User: The target is a bacterial DUF7793 domain-containing protein: MIDHIENKFVKYWIEDDILYTVYKDGASIDLSGAIKIVKDRLFLQQGKDFLIYCDLRGVKSVNKSARNYFALEGSVLIKAVALLVNPPLTSAISGFFLKANNPAFKIQIFTEKEDAIEFLNNIKTID
The starting binder is an antibody Fv: VH: QVQLVQSGAEVKKPGASVKVSCKAFGYTYTDYLIHWVRQAPGQGLEWVGWILFDDDETNYAQKFQGRVTMTRDTSISTAYMELSRLRSDDTAVYYCARSEQFVYYFAIWGQGTMVTVSS VL: DIQMTQSPSSVSASVGDRVTIACRASESVGSYLNWYQQRPGKAPQLLIYAASNLHSGVPSRFSGSGSGTDFTLTINSLQPEDFATYYCQQWYQAPLTFGGGTKLEIK

Computed backbone of the complex, before any changes:
């Protein structure tokens, strides 16, 4: 059973039915990077949707084509997302991950890891 | 060398508008924020806002909301800040500065543009 | 808005001295604090980012420390080129805010 994957940009693992996503420090993501990131996530998920913890604090940049890819093609098999970001919180970060025409999942932004995990655990008890 | 070069000094009357430009050399602007920071004579630094160069997203300090507009022209690697309904206390040097999208420290600054508002 | 208070507002020192500049935030900013040097008539230059990280090309006589609300810039063995105004800046929360500056003058 594979329960973790690491690539150039991100480390993934599954723990307690949460998919943990931690971006590596200094990540600069273009379209080919975004495709790889999503491909590895979907491979780990094995057709099952997940609550996702996503630590973006290591990301330096995401170019426009990568942002579009994440918003459309990269939004599959997601129950909900907790995003952990560097302050300041900005609408640009929301735009990366919420500006699909028809978002199908709940997403919330945090600056503290513990709050992000608590959010996901609260959703998990409802499922 | 990466550098930001700003337009020249401006003298304006109260109630007018000013548009300052910031042109990048030595790299493409895509994926960076361009911030605007001003400094009144003999005073400290004040953040005005930023623009995300590749998709027009902006974030303005509340103090300037409604008077400032930040734009860009990707074809000439140039960002702009327009400040309207000028007052004498808008007299300042206006700087542009670059940051990464998610990391807000300013390693690269323009040379500054003096905007003087007087009757 | 997070207010940044610098002290002292000015300091006179001699070449070779050690100088310490304080910066206090009105609420915790974690480690999201930068230091800049500004010479007269010039744009600010980055010295320290994220409280303690020396920017590329900055002499090792500069150091930053602190977290939360209290931060310190230290300059060991002052050089003639260090006489300038120094600003702290938080980036924990928009609007980004700067300290009032500390002017370092030659004595």
């Amino acid at each position: 059973m594979i329960d973790h994957i690491e690539n150039k940009f991100v480390k993934y693992w599954i723990e307690d039915d949460i998919l943990y996503t931690v971006y590596k420090d200094g990540a600069s993501i273009d379209l080919s990077g975004a495709i790889k990131i999503v491909k590895d996530r979907l491979f780990l998920q094995q057709g099952k949707d997940f609550l996702i913890y996503c630590d973006l604090r290591g990301v330096k940049s995401v170019n426009k084509s990568a942002r579009n890819y994440f918003a459309l093609e990269g939004s599959v098999l997601i129950k909900a997302v907790a995003l952990l970001v560097n302050p300041p919180l900005t609408s640009a970060i929301s735009g990366f991950f919420l500006k699909a025409n028809n978002p199908a999942f709940k997403i919330q932004i945090f600056t503290e890891k513990e709050d992000a995990i608590e959010f996901l655990n609260n959703i998990k008890t409802i499922d | 060398q990466v550098q930001l070069v700003q337009s020249g000094a401006e003298v304006k009357k109260p109630g007018a508008s000013v548009k300052v430009s910031c042109k990048a050399f030595g790299y493409t602007y895509t994926d960076y924020l361009i911030h605007w920071v001003r400094q009144a004579p003999g005073q400290g630094l004040e953040w005005v806002g930023w623009i995300l160069f590749d998709d027009d997203e902006t974030n303005y300090a509340q103090k300037f909301q409604g008077r400032v507009t930040m734009t860009r022209d990707t074809s000439i690697s140039t960002a702009y800040m327009e400040l309207s309904r000028l007052r004498s206390d808008d007299t300042a040097v206006y700087y542009c500065a670059r940051s990464e999208q998610f990391v807000y420290y300013f390693a690269i600054w323009g040379q500054g543009t003096m905007v003087t508002v007087s009757s | 808005d997070i207010q940044m208070t610098q002290s002292p507002s000015s300091v006179s020192a001699s070449v070779g001295d050690r100088v310490t500049i304080a910066c206090r935030a009105s609420e915790s900013v974690g480690s999201y604090l930068n230091w800049y040097q500004q010479r007269p008539g010039k744009a600010p230059q980055l010295l320290i980012y994220a409280a303690s990280n020396l920017h590329s090309g900055v002499p090792s006589r500069f150091s930053g420390s602190g977290s939360g609300t209290d931060f310190t810039l230290t300059i060991n063995s002052l050089q003639p080129e260090d006489f300038a105004t120094y600003y702290c800046q938080q980036w924990y929360q928009a609007p980004l805010t700067f300290g009032g500056g500390t002017k370092l003058e030659i004595k």
Where do they meet?

Model: Every structure here is modelled, so each binding effect is a prediction, not a measurement. HC and LC mark the binder's heavy and light chain residues; unmarked residues are the target's. Numbering is sequential along each chain.

The heavy chain loops meet the target from Val59 to Arg67 and at helix residues Ala92 and Ile93. The light chain and CDR-H3 share the loop from Asn86 to Pro88.

User: True or false: with HC Tyr104→Trp, the antibody binds less well than the starting design.

Model: False; it is predicted to bind better. Either ring in this CDR-H3 position rests against Pro88, but the pose shifts, and HC Phe102 gains a backbone hydrogen bond with Lys60 and contact with Leu89. The larger ring may seat the loop better. This replacement is carried forward.

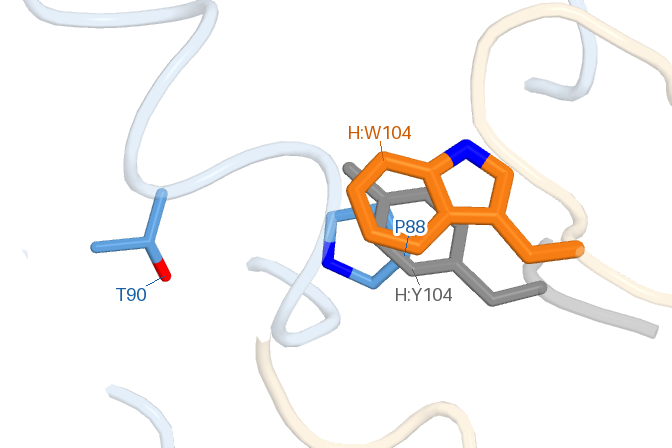
HC Tyr104→Trp beside Pro88 and Thr90, with the old side chain gray, the new one orange and target residues blue. Each close-up shows one of several predicted models, with close polar atoms joined by dashes; some don't hold up in repeat predictions, and the text doesn't count them.

User: Would LC Tyr32→His be preferred over the best design so far?

Model: No; predicted binding is about equal. In CDR-L1, tyrosine touches Asn86 and Pro87, while histidine reaches only Asn86. That Pro87 contact seems dispensable, though tyrosine stays.

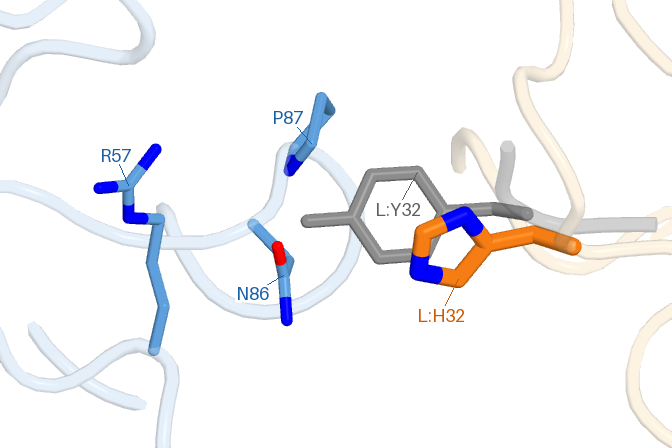
LC Tyr32→His with Arg57, Asn86 and Pro87.

User: Identify the impact of LC Trp91→His on binding strength.

Model: Predicted strength increases greatly. Tryptophan in this CDR-L3 position lies against Pro88, whereas histidine hydrogen-bonds to the Pro87 backbone. HC Trp104 also reaches Ser91. These gains apparently outweigh losing the HC Glu100 salt bridge with Lys60 and HC Phe102's contacts with Leu89 and Phe96. Histidine joins the best design so far.

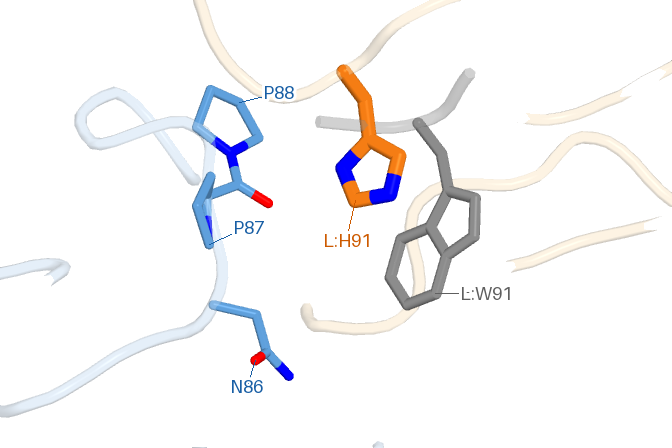
LC Trp91→His with Asn86, Pro87 and Pro88.

User: I wonder how HC Gln101→Thr affects recognition of the target.

Model: Recognition is predicted to suffer. In CDR-H3, glutamine pairs backbone to backbone with Lys60, rests on Ser61 and hydrogen-bonds to the Val62 backbone. The shorter, branched threonine only grazes this stretch, which probably explains the decline. Glutamine stays.

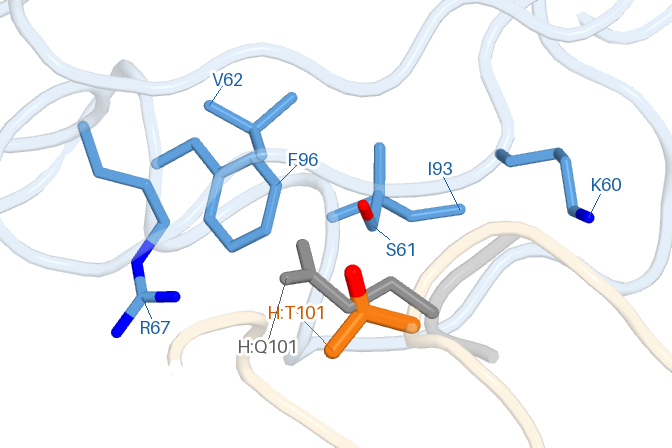
HC Gln101→Thr with Lys60, Ser61 and Val62.

User: Is binding diminished in the HC Asp55→Ser/LC Tyr32→Arg mutant?

Model: Yes, sharply, in the prediction. HC position 55, in CDR-H2, only brushes the target either way. The arginine hydrogen-bonds to Asn86 but gives up tyrosine's Pro87 contact. LC His91 also loses its bond to Pro87, and HC Trp104 leaves Ser91. Neither replacement can be blamed alone, and neither is kept.

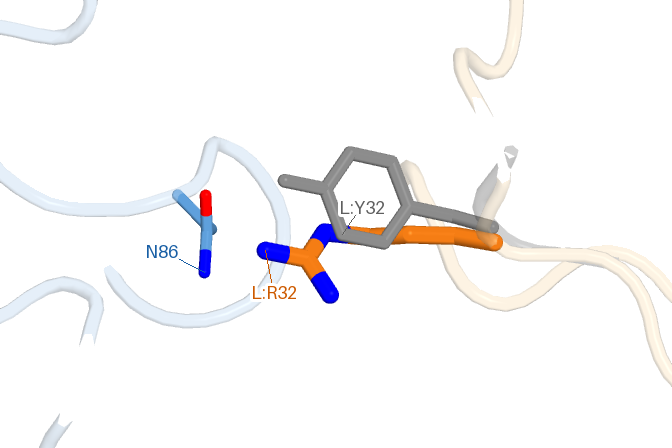
LC Tyr32→Arg beside Asn86, with the old binder laid onto the new pose.

User: True or false: with HC Trp104→Val, the antibody no longer binds as well as the best design so far.

Model: True, it is expected to bind less well. Valine still touches Pro88 but misses Ser91. Since tyrosine also trails tryptophan, a broad ring seems to suit this loop, and tryptophan remains.

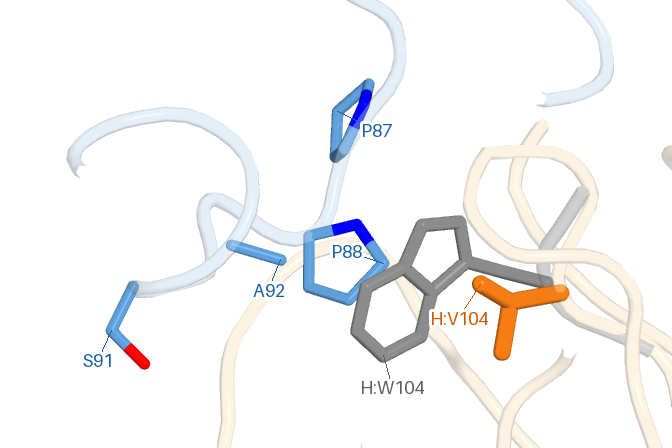
HC Trp104→Val with Pro88 and Ser91.

User: Would LC His91→Asp be preferred for engaging the target?

Model: No, the best design so far is predicted to bind better. Aspartate merely skims Pro88, and both the Pro87 hydrogen bond and HC Trp104's contact with Ser91 disappear. A likely reason is that proline's backbone carbonyl needs a hydrogen-bond donor, which charged aspartate lacks.

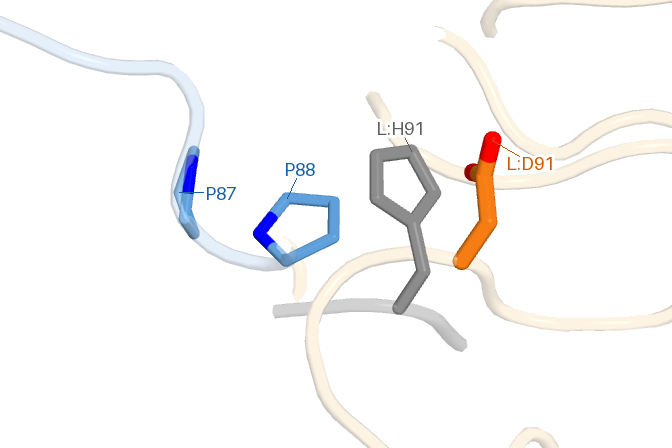
LC His91→Asp with Pro87 and Pro88.

User: Identify the impact of HC Asp54→Asn/LC Ala94→Gly on binding strength.

Model: Computed strength falls steeply, so both are dropped. In CDR-H2, aspartate hydrogen-bonds to the Lys64 backbone and forms a salt bridge with Arg67; neutral asparagine only grazes Lys64. LC position 94, in CDR-L3, has little contact before or after. Lost charge is a plausible cause, but this mutant does not isolate it.

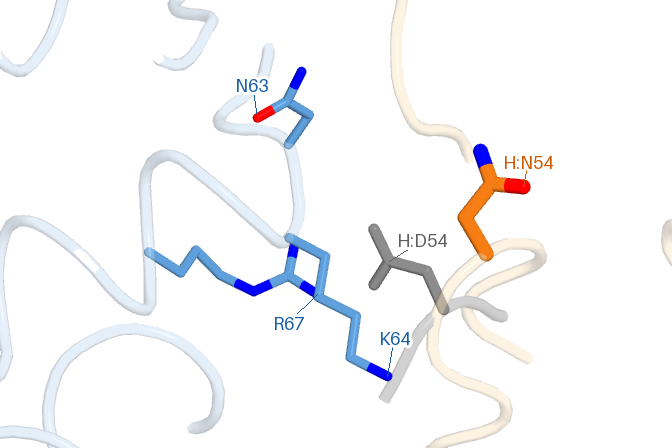
HC Asp54→Asn with Asn63, Lys64 and Arg67.

User: Help me understand what LC His91→Val does to recognition.

Model: Modelled recognition suffers badly, and histidine stays. Valine's nonpolar side chain cannot hydrogen-bond to Pro87 and hardly meets the loop, while HC Trp104 again loses Ser91. Histidine may both anchor the loop and help position that tryptophan.

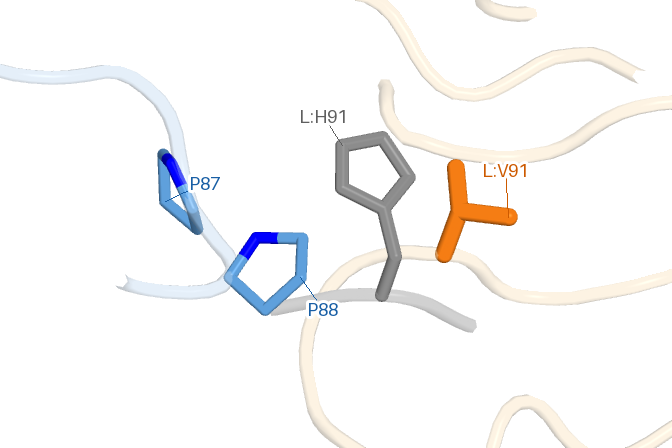
LC His91→Val with Pro87 and Pro88.

User: Is binding diminished with HC Phe102→His?

Model: Yes, the predicted loss is large, and the replacement is set aside. Phenylalanine nestles against Val59, Lys60 and Ile93; histidine holds only Lys60. The pose shifts, and LC His91 loses its Pro87 bond. A polar ring probably suits the hydrophobic Val59 and Ile93 poorly.

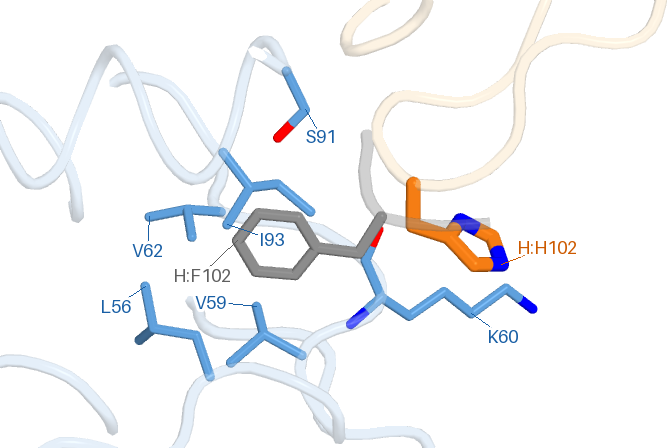
HC Phe102→His with Val59, Lys60 and Ile93.

User: True or false: HC Gln101→Arg binds less well than the best design so far.

Model: True, far less well by prediction. Arginine reaches the Ala92 backbone and Phe96, abandoning glutamine's hold on Lys60, Ser61 and Val62. HC Asp31 and HC Asp54 also lose hydrogen bonds to Ser61 and Lys64, respectively. New contacts elsewhere apparently cannot compensate.

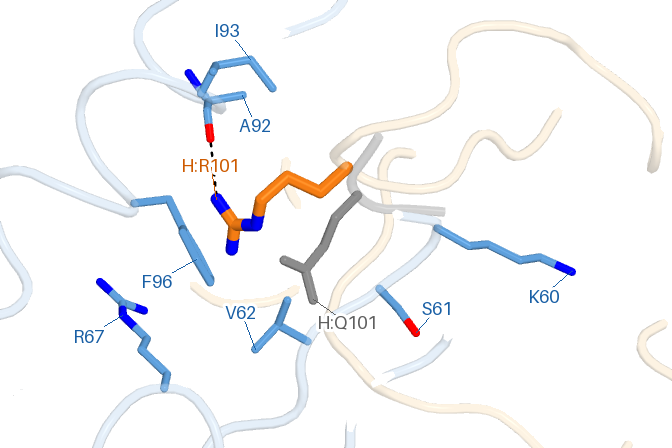
HC Gln101→Arg with Lys60, Val62, Ala92 and Phe96.

User: Would HC Leu52→Ile be preferred over the best design so far?

Model: No, the leucine version is expected to bind better. In CDR-H2, leucine just brushes Arg67, while isoleucine settles against Ala92. That local gain does not explain the result. The cost may be indirect: amid other rearrangements, HC Asp54 loses its Lys64 hydrogen bond and HC Trp104 leaves Ser91.

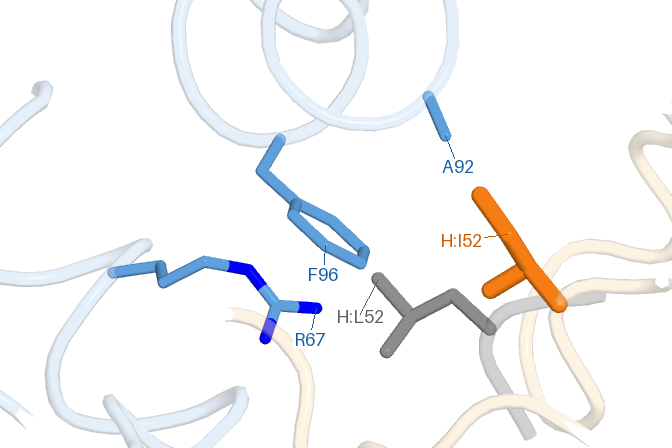
HC Leu52→Ile with Arg67, Ala92 and Phe96.

User: Identify the impact of HC Asp31→Ser/HC Phe102→Leu on binding strength.

Model: Predicted strength increases. In CDR-H1, serine keeps aspartate's Asn63 contact and hydrogen-bonds to Arg67 instead of Ser61. Leucine preserves phenylalanine's contacts with Val59, Lys60 and Ile93, including the backbone bond, so a ring seems unnecessary. HC Asp55 takes over the Lys99 salt bridge from HC Glu57. Both replacements are carried forward, though their contributions cannot be separated.

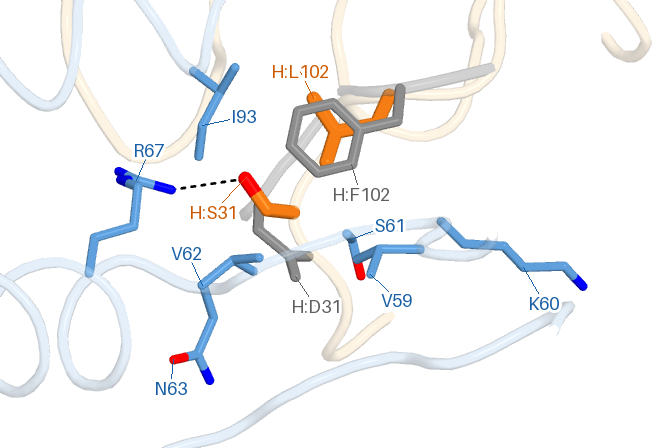
HC Asp31→Ser/HC Phe102→Leu with Val59, Lys60, Asn63, Arg67 and Ile93.

User: I wonder how HC Asp56→Gln/HC Leu102→Gln affects recognition.

Model: Predicted recognition suffers severely, so neither is kept. HC position 56, in CDR-H2, makes no lasting contact either way. HC Gln102 still touches Val59 and Ile93 but trades Lys60 for Val85 and hydrogen bonding with Asn86. HC Ser31 and HC Asp54 lose hydrogen bonds too. The polar side chain may pull CDR-H3 out of place, though its effect is not isolated.

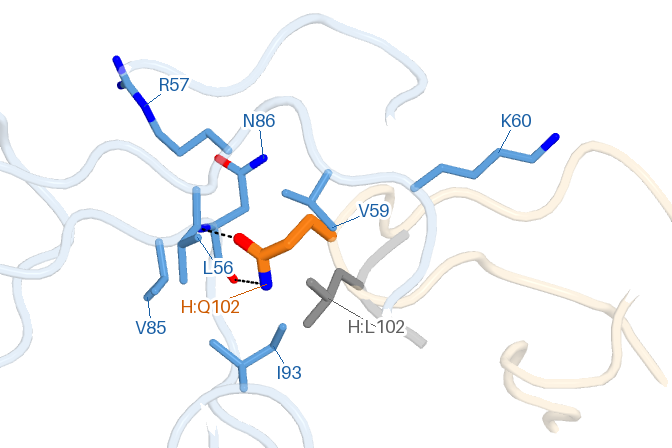
HC Leu102→Gln with Val59, Lys60, Val85, Asn86 and Ile93.

User: Is binding diminished in the HC Gln101→Leu mutant?

Model: Yes, modelled binding is diminished. Leucine retains the Lys60 backbone pairing and Ser61 contact but has no side-chain amide to bond with Val62. That bond probably helps explain why glutamine also beats threonine and arginine.

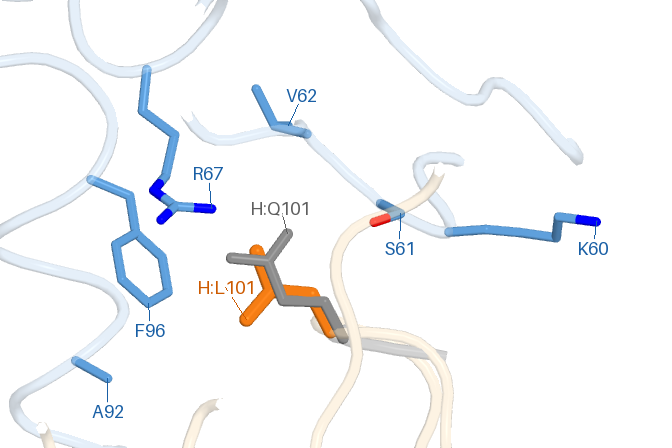
HC Gln101→Leu with Lys60, Ser61 and Val62.

User: Which design ranks highest overall?

Model: HC Asp31→Ser/HC Phe102→Leu/HC Tyr104→Trp/LC Trp91→His is predicted to bind far better than the start, with a confidently modelled interface.
Its sequence is: VH: QVQLVQSGAEVKKPGASVKVSCKAFGYTYTSYLIHWVRQAPGQGLEWVGWILFDDDETNYAQKFQGRVTMTRDTSISTAYMELSRLRSDDTAVYYCARSEQLVWYFAIWGQGTMVTVSS VL: DIQMTQSPSSVSASVGDRVTIACRASESVGSYLNWYQQRPGKAPQLLIYAASNLHSGVPSRFSGSGSGTDFTLTINSLQPEDFATYYCQQHYQAPLTFGGGTKLEIK

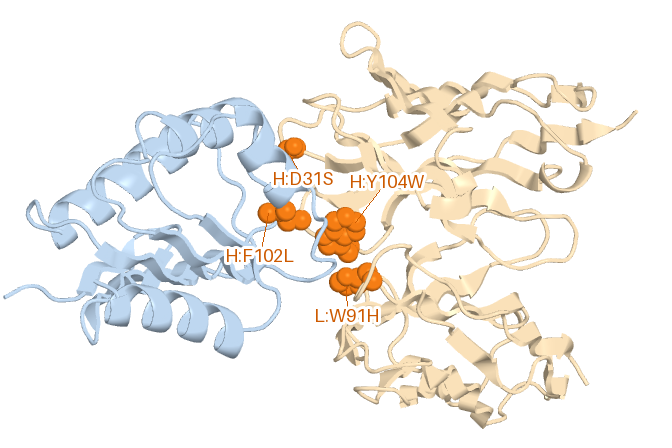
The whole complex, with the target pale blue, the binder pale orange and side chains that differ from the start as orange spheres.

User: What does this target want from a binder?

Model: The predictions favor hydrogen bonds to its exposed backbone, from glutamine at HC 101 to Val62 and histidine at LC 91 to Pro87. They also favor a hydrophobic side chain at HC 102 against Val59 and Ile93, and tryptophan at HC 104 over Pro88 and Ser91. Paired replacements give less certain support to aspartate at HC 54 and serine at HC 31, both facing Arg67.

They argue against polar residues at HC 102, smaller ones at HC 104, isoleucine at HC 52, and trading the bonds to Val62 or Pro87 for contacts elsewhere.